# Side-chain swaps in a minibinder against a TerB family protein

The target is a TerB family tellurite resistance protein from Myxococcia.

Target sequence: MLDQLDRRDRLRLVEFVCSFAWADLEVKPEERVFISRLISRLELDEEENLKVQQWLDRPPSLDGLDPISIPPAHRRIFLEEIEGLIESDGEVSEEERDSLEIFKQLLGD

Starting binder sequence: MEELVAEALRAEGFSEEVVEELLHENRYFIELVDKVSKGSGVSEEEIVEGLLKRLRREYRRWKRRRQQ

Predicted structure:
Amino acid sequence: MLDQLDRRDRLRLVEFVCSFAWADLEVKPEERVFISRLISRLELDEEENLKVQQWLDRPPSLDGLDPISIPPAHRRIFLEEIEGLIESDGEVSEEERDSLEIFKQLLGD
Amino acid sequence: MEELVAEALRAEGFSEEVVEELLHENRYFIELVDKVSKGSGVSEEEIVEGLLKRLRREYRRWKRRRQQ
Repeated sequence: MLDQLDRRDRLRLVEFVCSFAWADLEVKPEERVFISRLISRLELDEEENLKVQQWLDRPPSLDGLDPISIPPAHRRIFLEEIEGLIESDGEVSEEERDSLEIFKQLLGD
Repeated sequence: MEELVAEALRAEGFSEEVVEELLHENRYFIELVDKVSKGSGVSEEEIVEGLLKRLRREYRRWKRRRQQ
């Protein structure tokens, strides 16, 4: 599934996952581990990895985000990775579940 | 989006101070949802209701903390 994404879409996936992680204005240690593993699974290069490290230090800018940047063919992949992110500490908080349901509605079929 | 959420919170009876705190603490997430929603076809009413569900839960957690 992840190998179906081109380089731009892989970076956008990580950007989106990081944005979701910043929902309560912090990125938890378990979420950082999950994102590091996602970087490895996507085989991001050194330049791409540096950009992700910036997103782990500060929330990604939302100025350029629009619905077109999440292609319909890739929305299930995005939702699956977000679900993995919120499960990364072994427990899903009720607030994180509420947030996931919002994006399932926005991105789902 | 933020103003629609604020109006909905006020309509449920939250004080202005609680409304401002909830919006401030969740400002990044509300903007994220707003940006993603623009191409979704989901009505603003449905989006606001989803956000309110999360915000009510956060408020209940705050109340429990303050009572300790």

The structures and binding changes described for each variant are a computer model's predictions, not measurements.

## 1. Positions 27 and 32

Lysine in place of the binder's Arg27, with arginine in place of Leu32, is predicted to destabilize the complex severely. In the starting design, Arg27 only grazes the target's Leu25, whereas Leu32 rests against the target's Ser19, Leu62 and Phe103. The variant cannot be placed reliably on the target, so its contacts are unknown. Burying a charge in this largely nonpolar patch is a plausible cause.

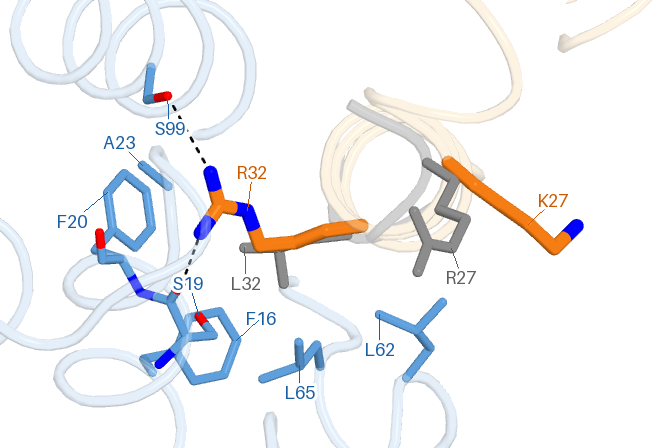
Arginine in place of Leu32 and lysine in place of Arg27 near target Ser19, Phe20 and Leu62, with old side chains gray, new ones orange and target residues blue. The close-ups each come from a single predicted structure, whose polar contacts are dashed; some don't hold up in repeat predictions, and the text doesn't count them.

## 2. Positions 27, 29 and 40

With phenylalanine in place of Arg27, isoleucine in place of Phe29 and aspartate in place of Ser40, the predicted effect is strongly negative. The binder's Phe29 spans target Phe20, Ala23, Ser99, Ile102 and Phe103, of which isoleucine reaches only Ala23 and Phe103. Phe27 settles against target Leu25, and Asp40 trades contact with target Leu106 for a salt bridge to Arg75. Losing the broad ring at position 29 may outweigh these gains.

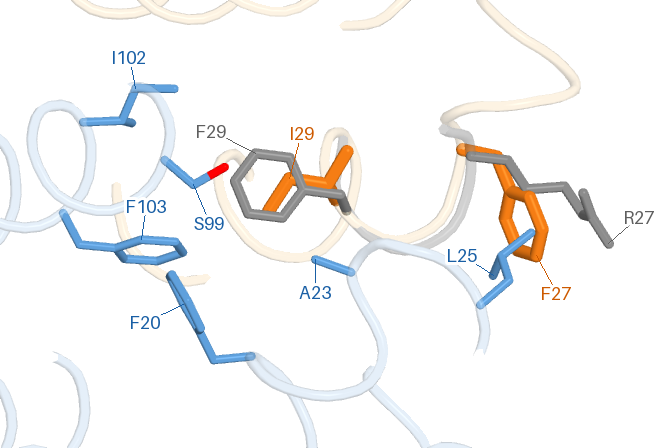
Isoleucine in place of Phe29 and phenylalanine in place of Arg27, with target Phe20, Leu25 and Phe103.

## 3. Positions 32 and 53

Isoleucine in place of Leu32 and tyrosine in place of Lys53 are predicted to destabilize the complex greatly. Isoleucine keeps leucine's partners, but tyrosine scarcely reaches target Asp98, against which lysine lay, and the binder's Leu51 slips from target Ile102. Removing a positive charge beside an acid could be responsible, as could fitting a β-branched residue into a helix.

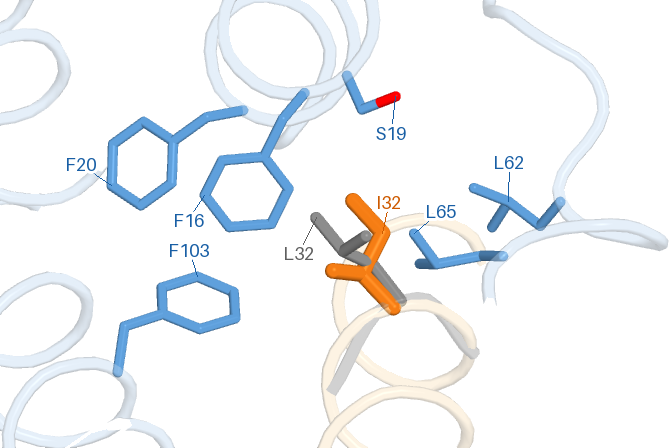
Isoleucine in place of Leu32, with target Ser19, Leu62 and Phe103.

## 4. Positions 31, 32 and 36

This variant has glutamine in place of Glu31, alanine in place of Leu32 and isoleucine in place of Val36, and its predicted effect is about neutral. Gln31 removes a like charge near target Asp63 but loosens contact with Leu62. Ala32 retains only target Leu62, while Ile36 gains target Leu65 and Pro67 and gives up Leu107. Gains and losses may cancel. The starting design remains the running best.

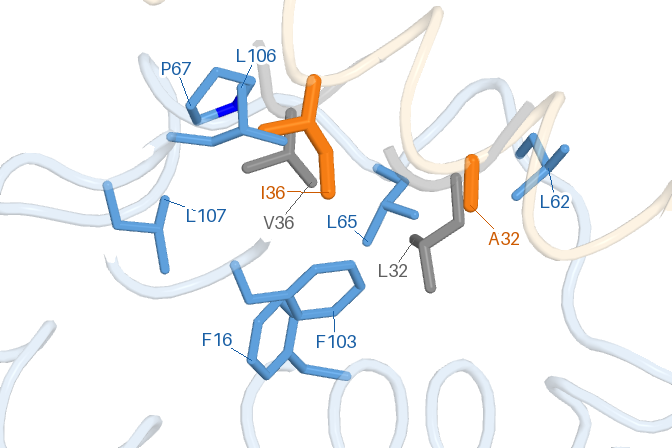
Isoleucine in place of Val36 and alanine in place of Leu32, with target Leu62, Leu65, Pro67 and Phe103.

## 5. Positions 47 and 57

Valine in place of Ile47, together with histidine in place of Arg57, is predicted to stabilize the complex. Arginine's salt bridges to target Glu94 and Asp98 give way to a hydrogen bond from histidine to Asp98, while contact with Glu94 and Glu95 persists. The binder's Arg54 now also leans on Asp98, and the shorter Val47 largely withdraws from target Leu106. A compact hydrogen-bonding side chain may suit this acidic helix, though the swaps are not separated here. Both enter the running best.

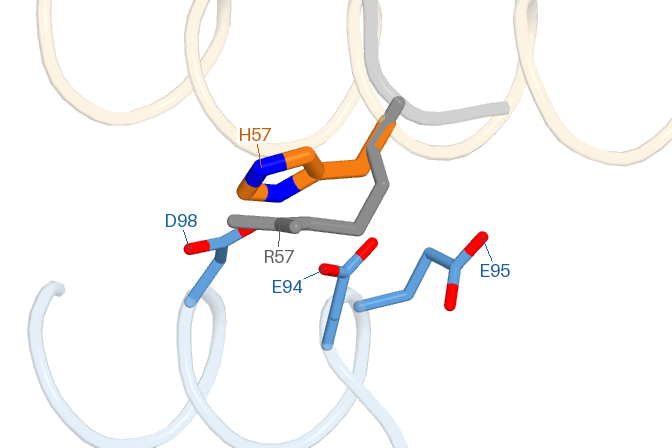
Histidine in place of Arg57, with target Glu94, Glu95 and Asp98.

## 6. Positions 31 and 57

For lysine in place of Glu31 and arginine in place of His57, the predicted effect is negative. Arginine recovers its salt bridges to target Glu94 and Asp98, but the binder's Arg54 no longer rests on Asp98. Lys31 removes the like charge near target Asp63 yet only brushes Leu62. Better charge matching is apparently insufficient, perhaps because close packing is lost at both sites.

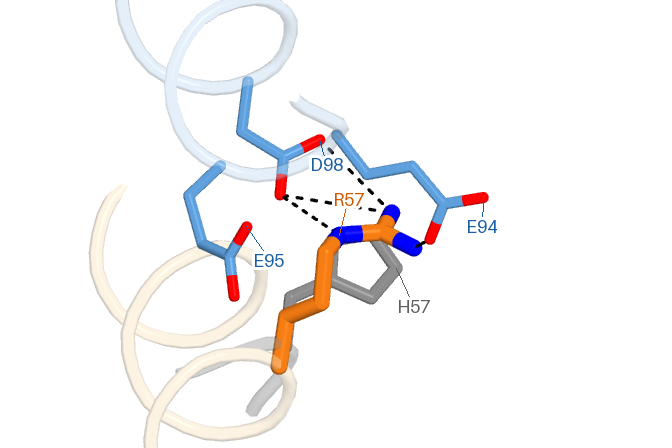
Arginine in place of His57, with target Glu94, Glu95 and Asp98.

## 7. Positions 54 and 57

Tyrosine in place of Arg54 and arginine in place of His57 are predicted to destabilize the complex strongly. In the running best, Arg54 forms a salt bridge with target Asp24 and hydrogen bonds to Ser99 and the Glu95 backbone. Tyrosine lies along the same target helix without those bonds, and new salt bridges from the binder's Arg57 and Lys53 do not compensate. The loss exceeds that of the previous variant, which also carries Arg57, suggesting that position 54 matters.

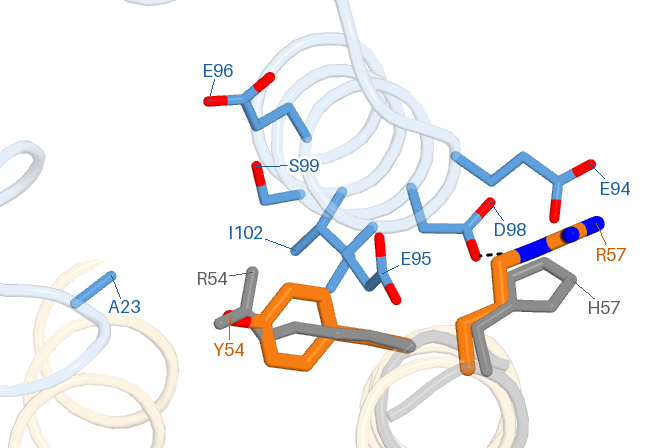
Tyrosine in place of Arg54 and arginine in place of His57, with target Glu94, Glu95, Asp98 and Ser99.

## 8. Positions 28, 46 and 54

Leucine in place of Tyr28, serine in place of Glu46 and asparagine in place of Arg54 have a large negative predicted effect. Tyr28 hydrogen-bonds to target Ser19 and the Pro60 backbone, with its ring among Trp22, Pro59 and Leu62. Leucine retains some of the packing but cannot form these bonds. Asn54 preserves arginine's hydrogen bonds without the salt bridge to target Asp24, and position 46 stays peripheral. Either loss of polar contacts could contribute.

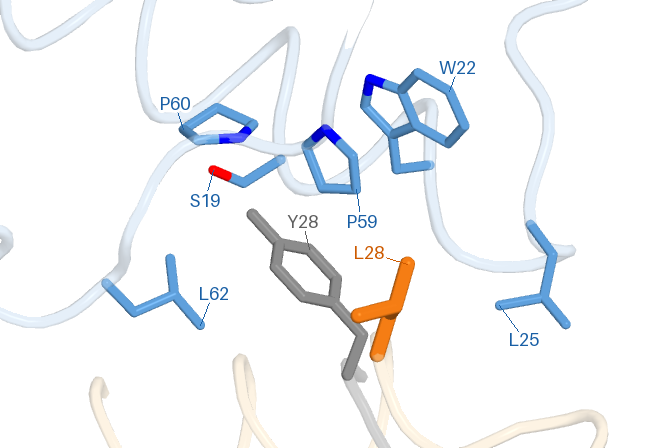
Leucine in place of Tyr28, with target Ser19, Trp22, Pro59 and Pro60.

## 9. Positions 31 and 57

With aspartate in place of Glu31 and methionine in place of His57, the variant is predicted to destabilize the complex substantially. Methionine still lies against target Glu94 and Glu95 but offers Asp98 no hydrogen bond, and the binder's Arg54 loses its hold on Glu95. The shorter Asp31 hardly reaches target Leu62. A weakened polar network is one likely explanation.

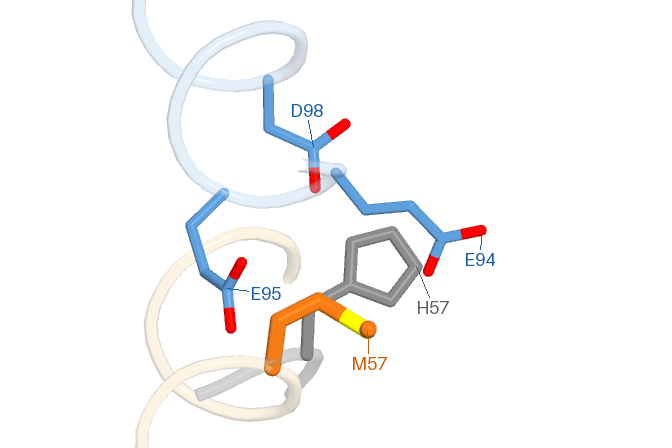
Methionine in place of His57, with target Glu94, Glu95 and Asp98.

## 10. Positions 53, 54 and 58

The predicted effect of arginine in place of Lys53, glutamate in place of Arg54 and valine in place of Glu58 is strongly negative. Glu54 still hydrogen-bonds to target Ser99, but forfeits the Asp24 salt bridge and brings a negative charge close to Asp98. Arg53 makes little contact with target Asp98, and position 58 remains marginal. Charge reversal against an acidic surface is the likeliest cause.

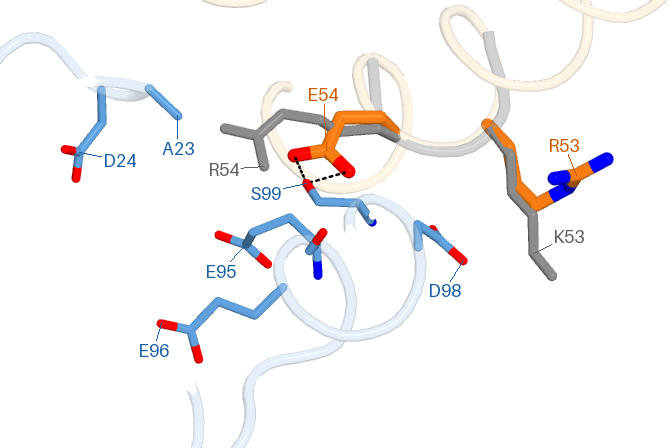
Glutamate in place of Arg54 and arginine in place of Lys53, with target Asp24, Asp98 and Ser99.

## 11. Positions 58 and 60

Threonine in place of Glu58 and glutamate in place of Arg60 are predicted to stabilize the complex. Where Glu58 merely skims target Glu95, threonine forms a hydrogen bond to it. Neither residue at position 60 contacts the target consistently. Exchanging an acid for a hydroxyl donor plausibly helps, even though the binder's His57 loses contact with target Glu95 and the binder's Glu25 now lies near that acid. The running best takes on both swaps.

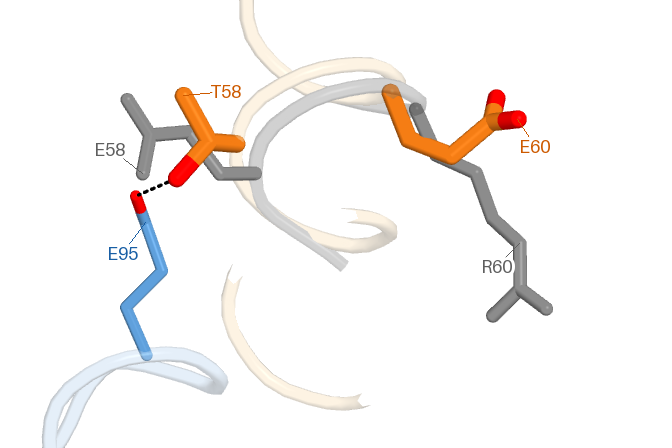
Threonine in place of Glu58 and glutamate in place of Arg60, with target Glu95.

## 12. Positions 31, 46 and 57

Asparagine in place of Glu31, histidine in place of Glu46 and tyrosine in place of His57 give a sharply negative predicted effect. Tyrosine covers target Glu94, Glu95 and Asp98 but lacks histidine's hydrogen bond. As in the Met57 variant, the binder's Arg54 also loses its bond to the target's Glu95 backbone, hinting that the two positions work together. Asn31 loosens from target Leu62, and His46 has no lasting contact.

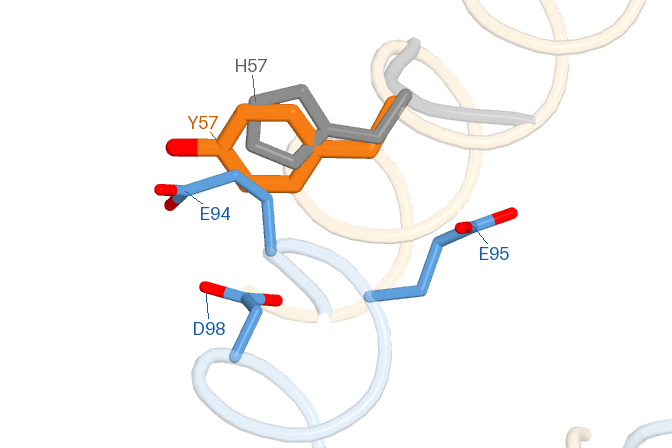
Tyrosine in place of His57, with target Glu94, Glu95 and Asp98.

## 13. Positions 32 and 47

Glutamine in place of Leu32 and threonine in place of Val47 leave predicted stability essentially unchanged. Glutamine meets target Ser19, Leu62 and Phe103 just as leucine does, and threonine, like valine, only skims target Leu106. Both sites seem to tolerate an uncharged polar residue, but neither swap is kept.

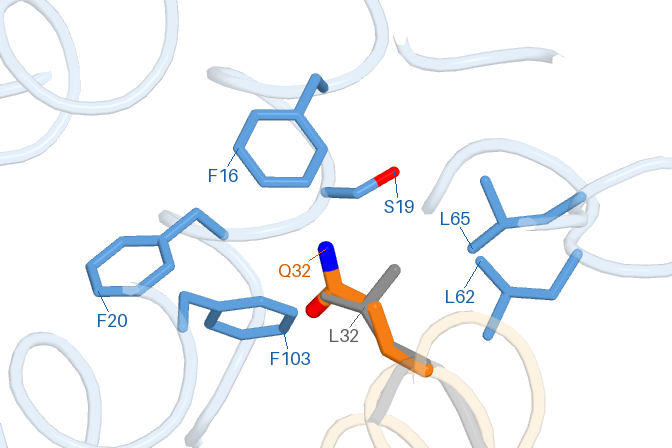
Glutamine in place of Leu32, with target Ser19, Leu62 and Phe103.

## 14. Positions 51 and 58

Tyrosine in place of Leu51, with arginine in place of Thr58, is predicted to destabilize the complex greatly. Arginine exchanges threonine's hydrogen bond for salt bridges to target Asp24 and Glu95. Position 51 stays at the edge of target Ile102, while the binder's Phe29 loses contact with that residue. These contacts do not readily explain so large a loss, although the bulky tyrosine might disturb the binder's own packing.

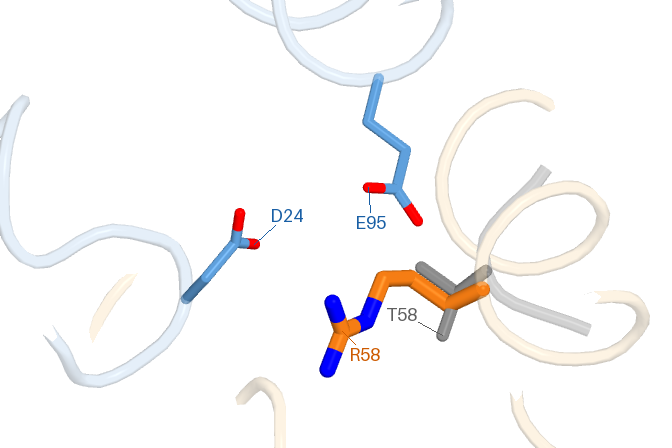
Arginine in place of Thr58, with target Asp24 and Glu95.

## 15. Positions 51 and 54

With valine in place of Leu51 and alanine in place of Arg54, the predicted effect is strongly negative. Alanine cannot reproduce arginine's hydrogen bonds to target Ser99 and the Glu95 backbone. Val51, like leucine, hardly meets target Ile102, but the binder's Phe29 comes away from both Ile102 and Phe103. The disruption thus appears to involve polar and nonpolar contacts alike.

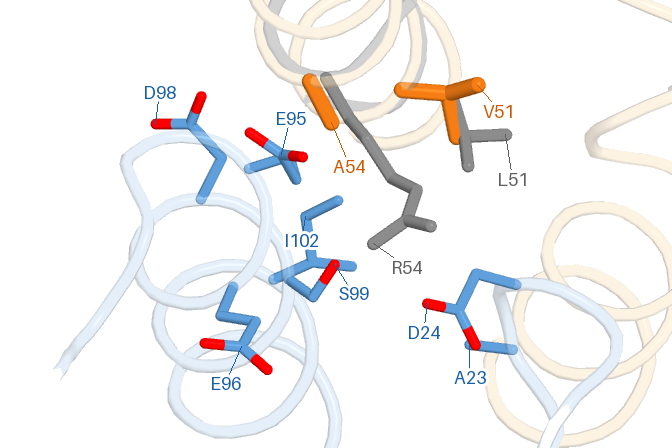
Alanine in place of Arg54 and valine in place of Leu51, with target Glu95, Asp98, Ser99 and Ile102.

## 16. Positions 32, 41 and 47

Phenylalanine in place of Leu32, serine in place of Gly41 and isoleucine in place of Val47 have a negligible predicted effect. The ring adds target Phe16, Phe20 and Leu65 to leucine's partners, Ile47 regains target Leu106, and Ser41 makes no regular contact. The extra packing brings no net predicted benefit, for reasons the contacts leave unclear, and the running best stands.

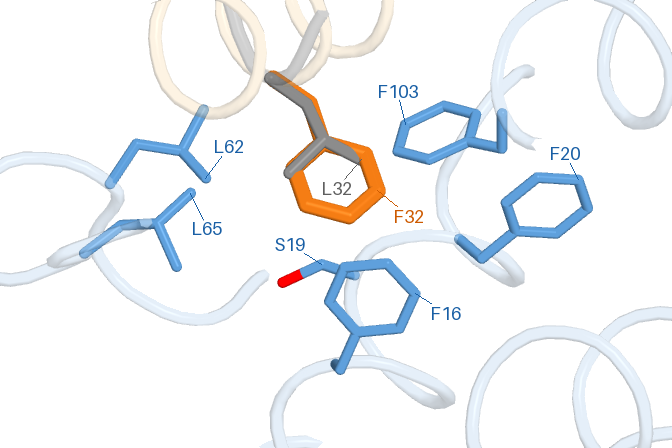
Phenylalanine in place of Leu32, with target Phe16, Phe20, Leu65 and Phe103.

## 17. Positions 39 and 42

Aspartate in place of Gly39 and isoleucine in place of Val42 are predicted neither to stabilize nor to destabilize the complex appreciably. Both lie in a binder loop. Asp39, like glycine, makes only glancing contact near target Arg75, and Ile42 keeps target Leu106 while releasing Gln105. This rim seems permissive, and the swaps are not carried forward.

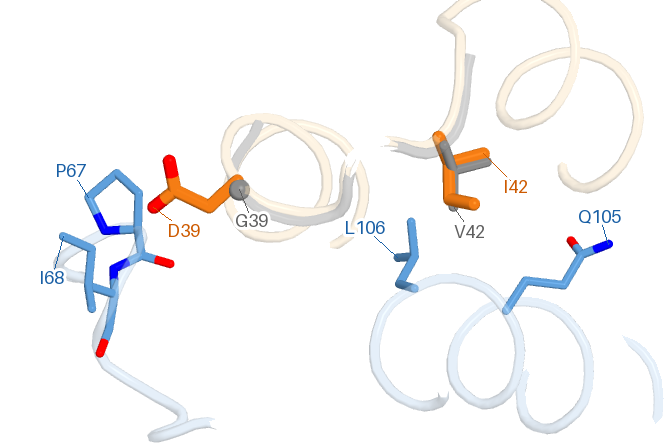
Isoleucine in place of Val42 and aspartate in place of Gly39, with target Pro67, Ile68, Gln105 and Leu106.

## 18. Positions 33 and 38

For arginine in place of Val33 and methionine in place of Lys38, the predicted effect is severely negative. Val33 sits against target Ile102 and Phe103, whereas Lys38 only brushes target Pro67. No dependable bound arrangement emerges for the variant. A long, charged side chain probably fits poorly on the nonpolar surface that valine covers.

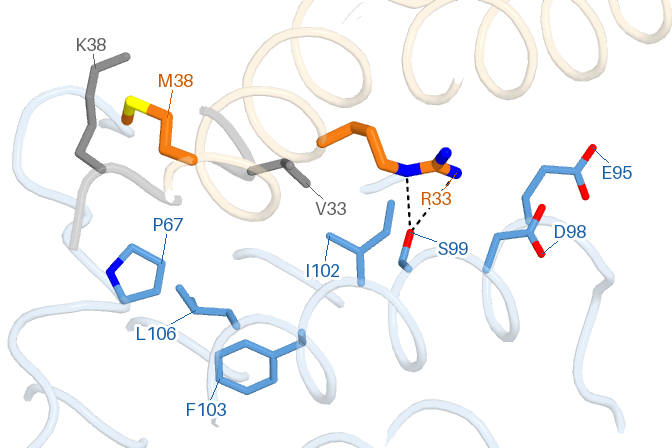
Arginine in place of Val33 and methionine in place of Lys38, with target Pro67, Ile102 and Phe103.

## 19. Positions 21, 32 and 46

Arginine in place of Glu21, methionine in place of Leu32 and alanine in place of Glu46 are predicted to stabilize the complex. Flexible methionine keeps leucine's partners and extends to target Phe16 and Phe20, while the binder's Val36 gains target Leu65. Arg21 has no persistent contact, and position 46 still only grazes target Gln105. Since Phe32 reaches the same aromatic residues without a net gain, methionine's adaptability or the binder's reduced negative charge may make the difference. All three swaps are kept.

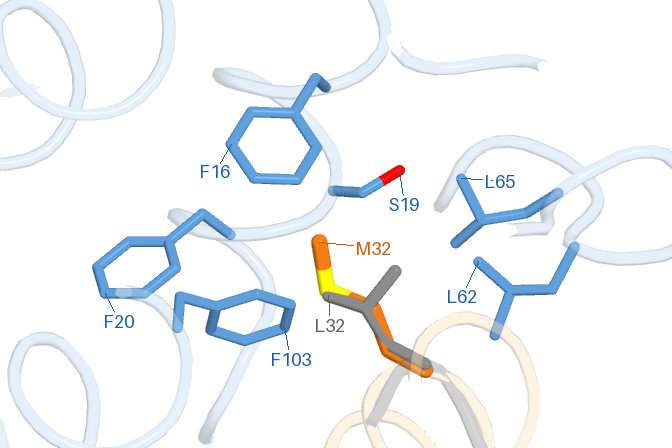
Methionine in place of Leu32, with target Phe16, Phe20, Leu62 and Phe103.

## The resulting design and what the target favors

Variant 19 is the best design overall, predicted to form a far more stable complex than the start, with a confidently modelled interface. It carries the new residues Arg21, Met32, Ala46, Val47, His57, Thr58 and Glu60.

Final binder sequence: MEELVAEALRAEGFSEEVVERLLHENRYFIEMVDKVSKGSGVSEEAVVEGLLKRLRHTYERWKRRRQQ

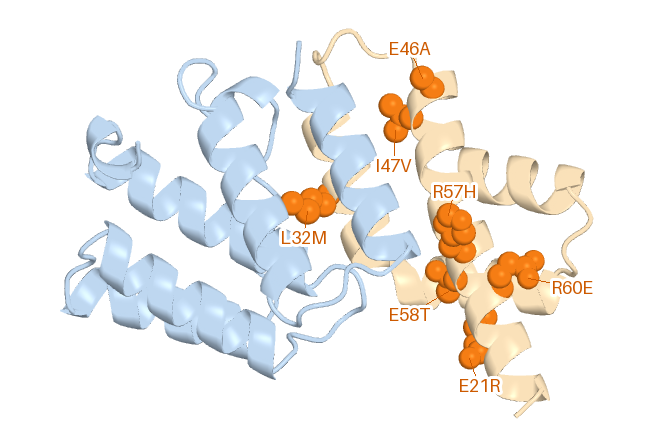
The whole final complex, with the target pale blue, the binder pale orange and side chains that differ from the start as orange spheres.

Because every variant combines swaps, preferences at single positions are inferences. On the binder's second helix, the predictions favor a mostly nonpolar face. Tyr28 supplies a ring and hydrogen bonds near target Ser19 and Pro60, Phe29 supplies a broad aromatic surface, and Val33 and Val36 cover target Ile102, Phe103 and Leu106. Position 32 accepts several uncharged side chains, with methionine in the best design, although the isoleucine variant fares poorly.

On the third helix, the predictions favor well-placed hydrogen-bond donors facing target Glu95, Asp98 and Ser99: arginine at 54, histidine at 57 and threonine at 58. They also support retaining the binder's Leu51 and Lys53. They disfavor arginine at 32 or 33, loss of the rings at 28 and 29, and every tested replacement of Arg54 or His57. Acidic as this surface is, added salt bridges do not reliably improve predicted binding, and the favored designs keep the nonpolar face and the hydrogen-bond network intact together.